The target is a macrophage migration inhibitory factor homolog from Pentapetalae.

Target sequence: MPCLYISTNINLDGVNIDPIFSQATTAVSTIIGKPEKFVMVILKGSVPISFEGNKEPAAYAEIVSMGGINSEVKRKLINTLGTILQSNLSIPRTRFFLKVFDTTVFRTKSKM

Starting nanobody (VHH), numbered sequentially rather than by an antibody scheme: QVQLQESGGGLVQPGGSLRLSCAASGDISNILSIGWYRQSPGKQRELVATILSGGNRRHVYSVKGRFTISRENAKNAWYLQMNSLKPEDTGVYYCHAIFIGNGNSWGQGTQVTVSS

Folding the sequences together gives this model.
């Protein structure tokens, strides 16, 4: 079950956030290859963020997924989610950070 | 390199209808979503409707029941059918595409004016 958590310093009061949820859900589902019904999206606004010594618009996101992660998937996730946030919240691509966690357990082998 | 071109705008009386078209040129194989946005004088650009690659459609409350976003399956084209138009619907309407891994594209806009 993929979970996408987004923190931003943008004040979301009065912002139409439905397109962020729908676009991000479809993006994560398509890119990771999991059904949309298993995708969780959490969006938190008005989080204080400092980057480059200033508080201009920014976002930090995390994705946790059990499987479906490789370098191409990571590249698609940051590019696509960055575009979604830029289009909906005017957050510059250069002020968006994404951390991707793969929770696949490899108990019997420590390297692949 | 996807280019979007809107058409179908114009002057219409209140209660009238218009159909906007958005034509895409270039490779749309990785499209995530198409959205229609509008910008009224002195206001910020706002979302009107979206259609996702899976076919799911969303309309903002102010246009629900009056506007319908759709896609022409055999063409690289999307439409916004606008019925029961009101003066507050006046503005420049933009088509916007989001692509998986390939950024986004905006059209140049088409003017819609609803005036008696």
């Amino acid at each position: 079950m993929p979970c996408l958590y987004i923190s931003t310093n943008i004040n979301l009061d009065g912002v139409n956030i439905d397109p962020i949820f729908s676009q991000a859900t479809t993006a994560v589902s398509t890119i990771i290859g999991k059904p949309e019904k298993f995708v969780m999206v959490i969006l938190k606004g008005s989080v204080p963020i400092s980057f480059e010594g200033n508080k201009e618009p920014a976002a930090y996101a995390e994705i946790v997924s059990m499987g479906g992660i490789n370098s191409e998937v990571k590249r698609k996730l940051i590019n696509t989610l960055g575009t979604i946030l830029q289009s909906n919240l005017s957050i510059p691509r250069t002020r968006f950070f994404l951390k991707v966690f793969d929770t696949t357990v490899f108990r019997t082998k420590s390297k692949m | 390199q996807v280019q979007l071109q809107e058409s179908g705008g114009g002057l219409v009386q209140p209660g009238g209808s218009l159909r906007l078209s958005c034509a895409a040129s270039g490779d749309i194989s990785n499209i995530l979503s198409i959205g229609w946005y509008r910008q009224s004088p002195g206001k910020q650009r706002e979302l009107v409707a979206t259609i996702l690659s899976g076919g799911n459609r969303r309309h903002v409350y102010s246009v629900k029941g009056r506007f319908t976003i759709s896609r022409e399956n055999a063409k690289n084209a999307w439409y916004l059918q606008m019925n029961s138009l009101k003066p507050e619907d006046t503005g420049v309407y933009y088509c916007h595409a989001i692509f998986i891994g390939n950024g986004n594209s905006w059209g140049q806009g088409t003017q819609v004016t609803v005036s008696s």

All structures and binding effects described here come from computational prediction, and none has been measured.

## Step 1: G54->S

The CDR2 substitution G54->S is predicted to strengthen binding. The glycine has no consistent contact with the target, whereas the serine forms a hydrogen bond to target E36. A small hydroxyl group is a natural donor to a carboxylate, and this bond probably accounts for the gain. S54 joins the running best.

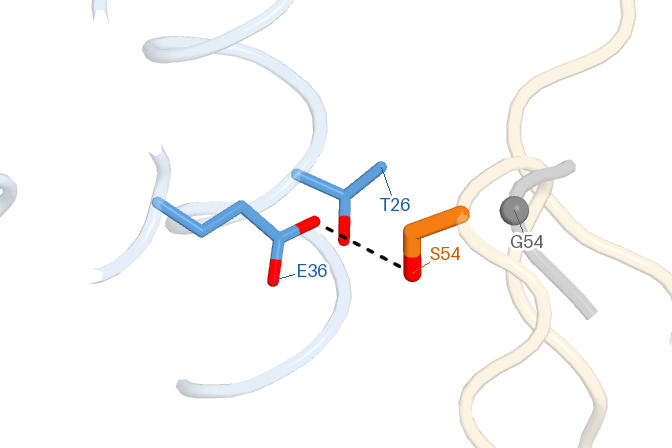
G54->S beside target T26 and E36, with the old side chain in gray, the new one in orange and target residues in blue. Each close-up shows one of several predicted models, with close polar atoms joined by dashes; the text follows the consensus of the predictions, so the two can differ.

## Step 2: G103->Y

With G103->Y in CDR3, predicted affinity decreases. The glycine grazes target T83 and R93, and the much larger tyrosine only grazes T83. Binder N102 comes to rest against target N79, but the ring itself finds no substantial contact to offset a likely loss of loop flexibility. The running best keeps G103.

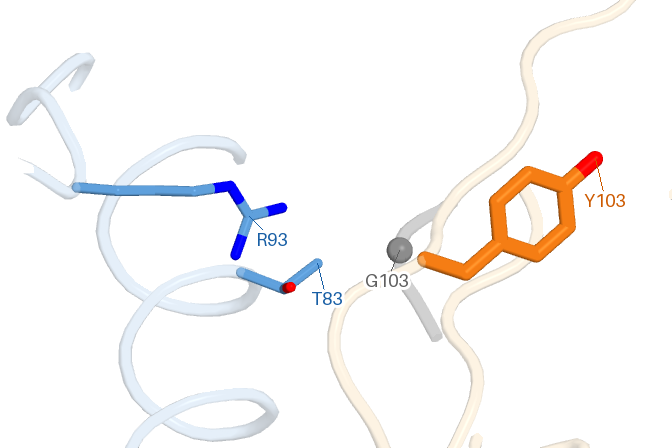
G103->Y with target T83 and R93.

## Step 3: I98->S/I100->Q

The CDR3 pair I98->S/I100->Q is computed to be strongly unfavorable. In the running best, binder I100 lies against target I31 and K76, while binder I98 brushes target Q23, T83 and S87. The variant cannot be placed reliably on the target, so its contacts are unknown. Trading hydrophobic side chains for polar ones plausibly removes needed packing, although the cost cannot be assigned to either position alone. Both isoleucines stay.

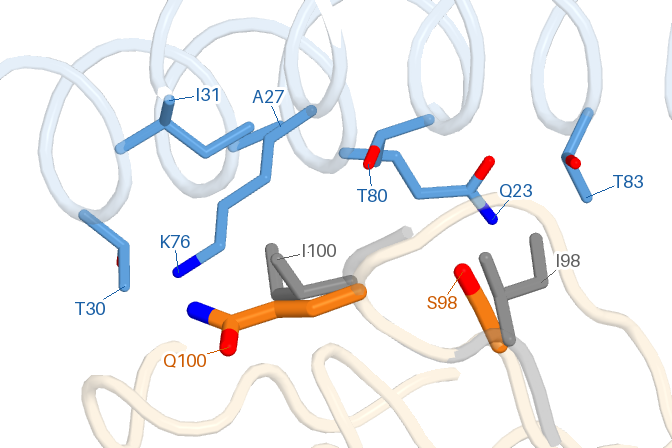
I98->S/I100->Q laid onto the earlier design's pose, with target Q23, A27, T30, I31, K76, T80 and T83.

## Step 4: G103->P

G103->P in CDR3 is predicted to weaken binding greatly. The glycine's light contacts with target T83 and R93 disappear, and over in CDR2, binder S54 loses its hydrogen bond to target E36. Proline restricts the backbone and has no amide hydrogen, so it may reshape CDR3 enough to shift how the whole binder sits. The substitution is dropped.

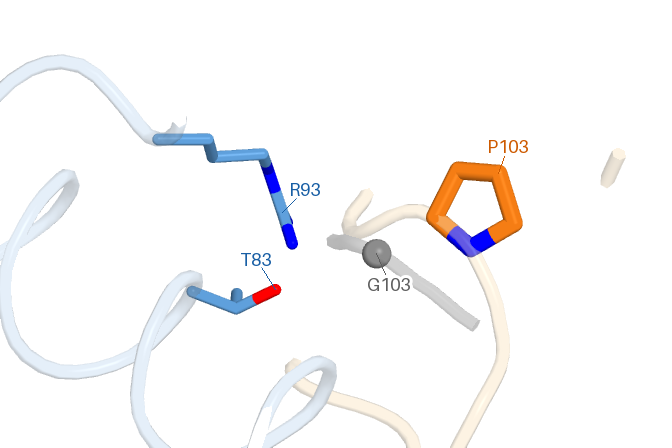
G103->P with target T83 and R93.

## Step 5: I100->F/G103->P

Predicted affinity decreases sharply with I100->F/G103->P, both in CDR3. No dependable bound arrangement emerges, so it is unclear whether phenylalanine could take over the isoleucine's packing against target I31 and K76. Since the proline alone already carries a large predicted penalty, this step says little about an aromatic ring at binder position 100. Neither substitution is kept.

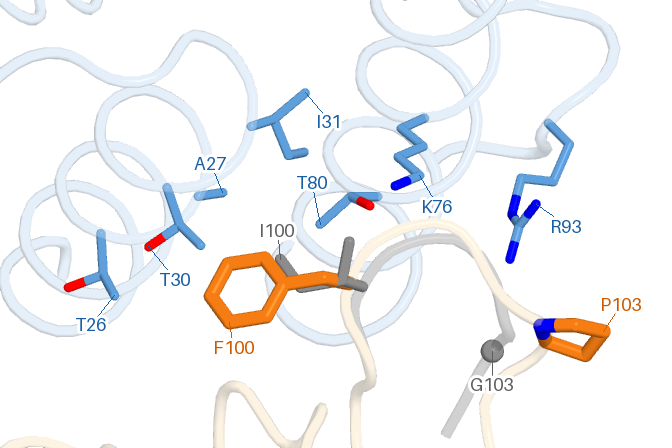
I100->F/G103->P with target T26, A27, T30, I31, K76, T80 and R93.

## Step 6: N104->D

N104->D in CDR3 is computed to be favorable. The aspartate sits against target T83 just as the asparagine does, but the backbones of binder N102 and G103 now form hydrogen bonds to target N79. The new side chain has nearly the same shape and adds a negative charge. Its benefit appears to be indirect, perhaps through a loop conformation that presents the backbone to the target helix. D104 is carried forward with S54.

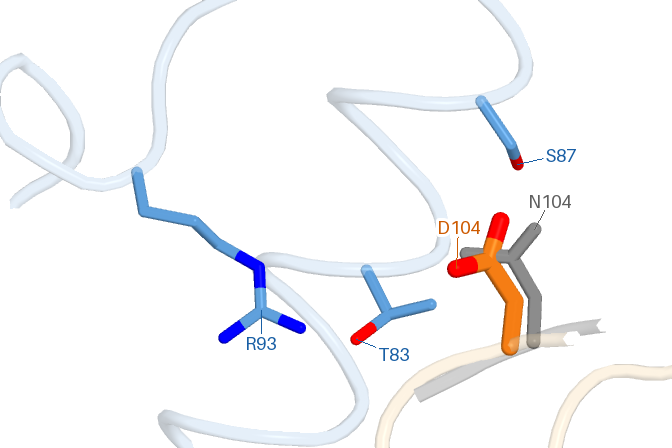
N104->D with target T83, S87 and R93.

## Step 7: N56->K

N56->K in CDR2 leaves predicted affinity about the same. Lysine could in principle pair with target E36, but like the asparagine it makes only glancing contact there. A salt bridge between binder R58 and target D18 is lost with no evident net cost. The running best retains N56.

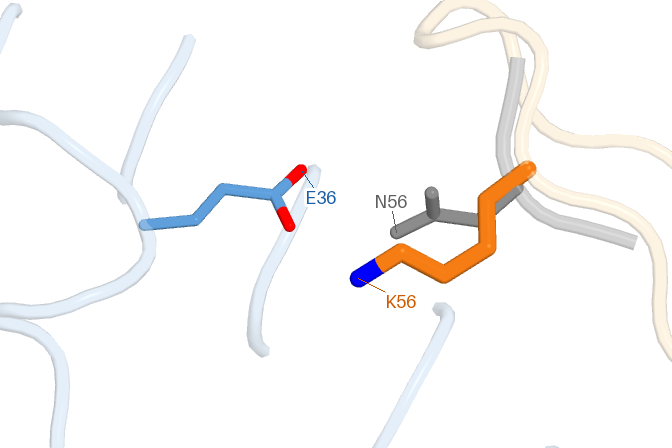
N56->K with target E36.

## Step 8: S53->A/G101->I

Combining CDR2 and CDR3 substitutions, S53->A/G101->I is predicted to weaken binding substantially. At binder position 53, only a faint contact with target T30 goes. At position 101, the glycine's backbone hydrogen bonds to target R75 and T80 give way to isoleucine packing against target K76, and binder N102 and G103 lose their bonds to target N79. The disrupted CDR3 backbone is the likelier cause, though the substitutions are not tested separately. Both are discarded.

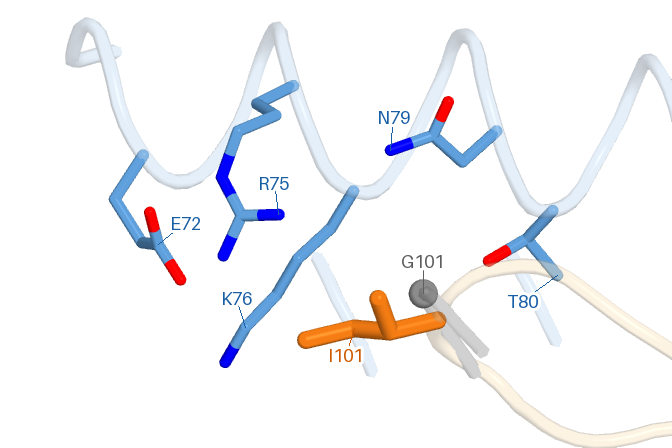
G101->I with target E72, R75, K76, N79 and T80.

## Step 9: G103->W

The CDR3 substitution G103->W is computed to be highly unfavorable. Tryptophan leans against target R93, but the backbone hydrogen bonds from binder positions 102 and 103 to target N79 are lost. Tyrosine, proline and tryptophan all lower predicted affinity here, which suggests that the loop depends on glycine's small size or backbone freedom. G103 remains.

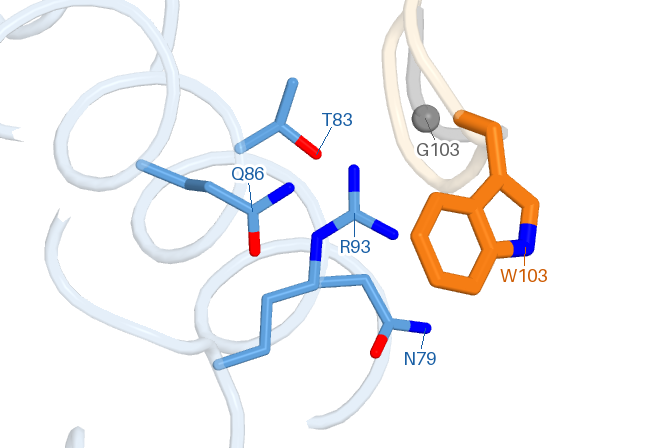
G103->W with target N79, T83, Q86 and R93.

## Step 10: F99->D

F99->D in CDR3 is computed to be roughly neutral. Phenylalanine only skims target N79 and T80, and aspartate skims N79 alone. Tolerance of so drastic a change in size and charge suggests that this side chain contributes little to the interface. The running best is unchanged.

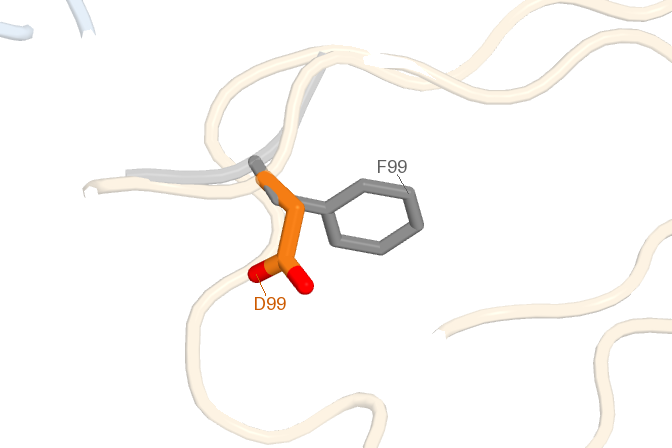
F99->D, with no target residue near enough to be drawn.

## Step 11: L52->T/F99->L

With L52->T/F99->L, in CDR2 and CDR3 respectively, predicted affinity increases. Threonine at binder position 52 preserves the packing against target S22, Q23 and T26 and adds a hydrogen bond to T26. Nearby, binder S54 also bonds to target T26, and binder S33 gains both packing and a hydrogen bond with target Q23. The salt bridge from binder R58 to target D18 is lost.

Binder L99 stays as marginal to target N79 and T80 as the phenylalanine it replaces. The contacts therefore point to T52, whose smaller, polar side chain may let its neighbors approach the helix, but no variant isolates it. Both substitutions enter the running best.

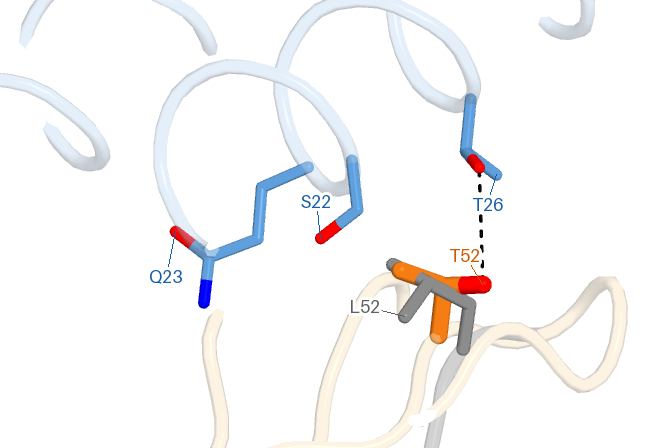
L52->T with target S22, Q23 and T26.

## Step 12: L32->N

Predicted binding is essentially unchanged by L32->N in CDR1. Leucine nestles against target T26, A27 and I84, whereas asparagine keeps the A27 packing and forms hydrogen bonds to the backbone of target Q23 and A27. Meanwhile, target Q23 loses its hydrogen bond with binder S33 and its packing with binder T52, and binder I100 no longer rests on target T30. Gains and losses seem to cancel, and L32 stays.

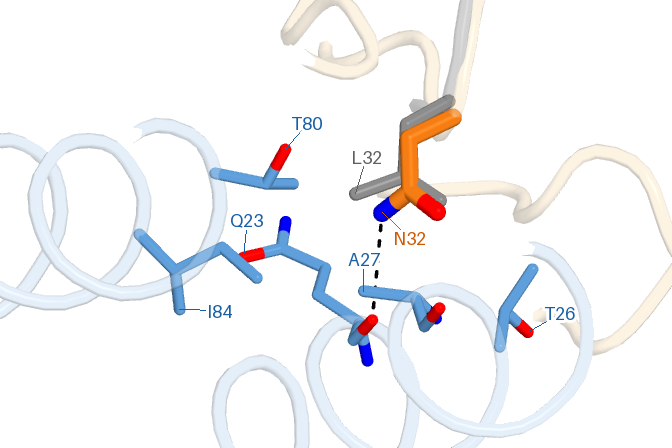
L32->N with target Q23, T26, A27, T80 and I84.

## Step 13: G101->T

G101->T in CDR3 brings a large decrease in predicted affinity. The glycine's backbone hydrogen bond to target T80 is replaced by a slight contact with target N79. The backbone of binder I100 picks up a bond to T80, but binder N102 and G103 lose theirs to N79. The same N79 bonds vanish in the variant carrying I101, so a beta-branched residue here probably distorts the loop. G101 is retained.

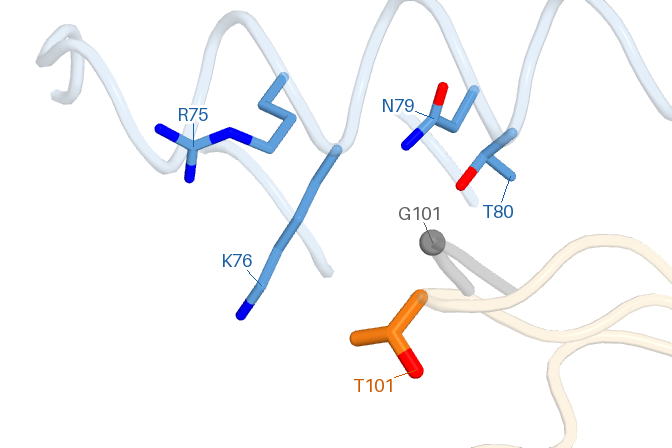
G101->T with target R75, K76, N79 and T80.

## Step 14: S54->W

In CDR2, S54->W is predicted to weaken binding. Serine forms hydrogen bonds to target T26 and E36, while tryptophan lies against those residues and bonds to target T30 instead. The large ring apparently does not make up for the lost hydroxyl interactions, consistent with serine also outperforming glycine here. The running best keeps S54.

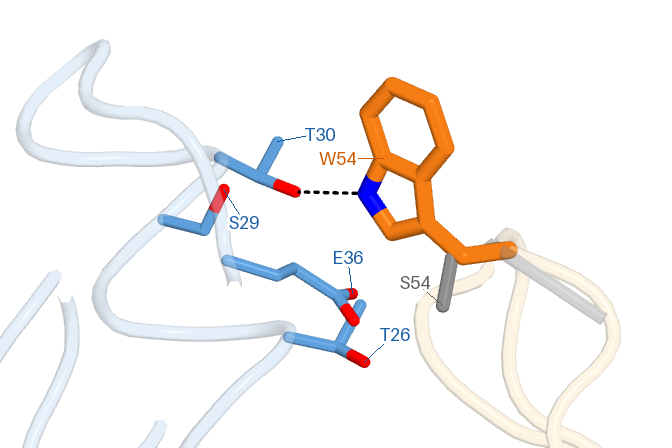
S54->W with target T26, S29, T30 and E36.

## Step 15: S33->Y

S33->Y in CDR1 is computed to be very unfavorable. Like serine, tyrosine both touches target Q23 and forms a hydrogen bond to it, and binder I98 now meets Q23 too. However, binder L32 loses its packing with target I84, as does binder T52 with target S22 and Q23. The ring likely takes up room that these neighbors need to sit close to the target. It is not adopted.

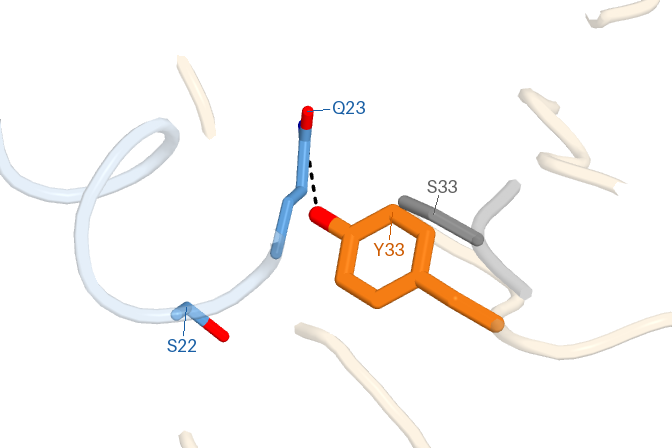
S33->Y with target S22 and Q23.

## Step 16: N102->D

N102->D in CDR3 has little effect on predicted affinity. Either residue bonds to target N79 through its backbone, which probably explains why a similarly shaped side chain is tolerated despite the added charge. N102 stays in the running best.

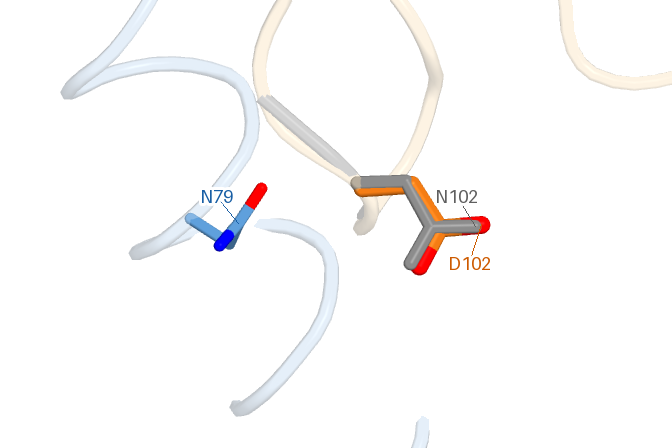
N102->D with target N79.

## Step 17: S33->G

Predicted affinity decreases with the CDR1 substitution S33->G. Glycine gives up the serine's hydrogen bond and packing with target Q23 and makes no lasting contact of its own. Together with the tyrosine result, this suggests that the position needs a side chain able to reach Q23 without crowding its neighbors. S33 is kept.

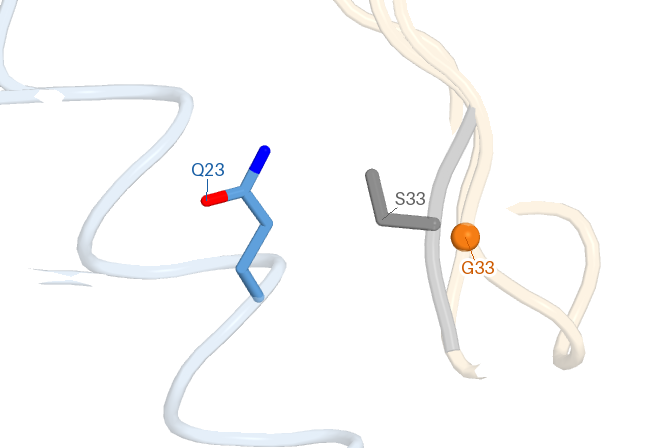
S33->G with target Q23.

## The final design

The overall best design comes from step 11 and carries L52->T/G54->S/F99->L/N104->D. It is predicted to bind far better than the starting nanobody, and its interface is modelled with confidence.

Final sequence: QVQLQESGGGLVQPGGSLRLSCAASGDISNILSIGWYRQSPGKQRELVATITSSGNRRHVYSVKGRFTISRENAKNAWYLQMNSLKPEDTGVYYCHAILIGNGDSWGQGTQVTVSS

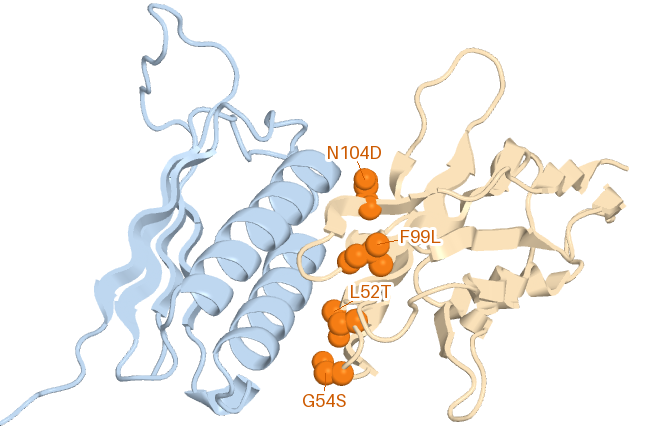
The whole final complex, with the target in pale blue, the binder in pale orange and side chains that differ from the start as orange spheres.

## What the target wants from a binder

Along the target surface from S22 to E36, the predictions favor small hydroxyl-bearing side chains. Binder S33 bonds to target Q23, binder T52 to target T26, and binder S54 to target T26 and E36. Binder N56 also bonds to E36 in the final model, though lysine is tolerated there in an earlier design. Binder L47 and R58 cover target P19, and the salt bridge from R58 to target D18 appears dispensable.

Hydrophobic packing comes from binder I98 on target T83 and I84, binder I100 on target T30, I31 and K76, and binder L32 on target T26, A27 and I84. The predictions favor keeping the isoleucine pair, while position 32 also accepts asparagine and position 99 tolerates very different side chains.

At target N79 and T80, the predictions favor a CDR3 that bonds through its backbone, with glycines at binder positions 101 and 103, asparagine or aspartate at 102, and aspartate at 104. The binder changes to avoid are beta-branched residues at 101, proline or large aromatics at 103, making 98 and 100 polar together, and replacing the serine at 33 or 54 with either a bulky ring or glycine.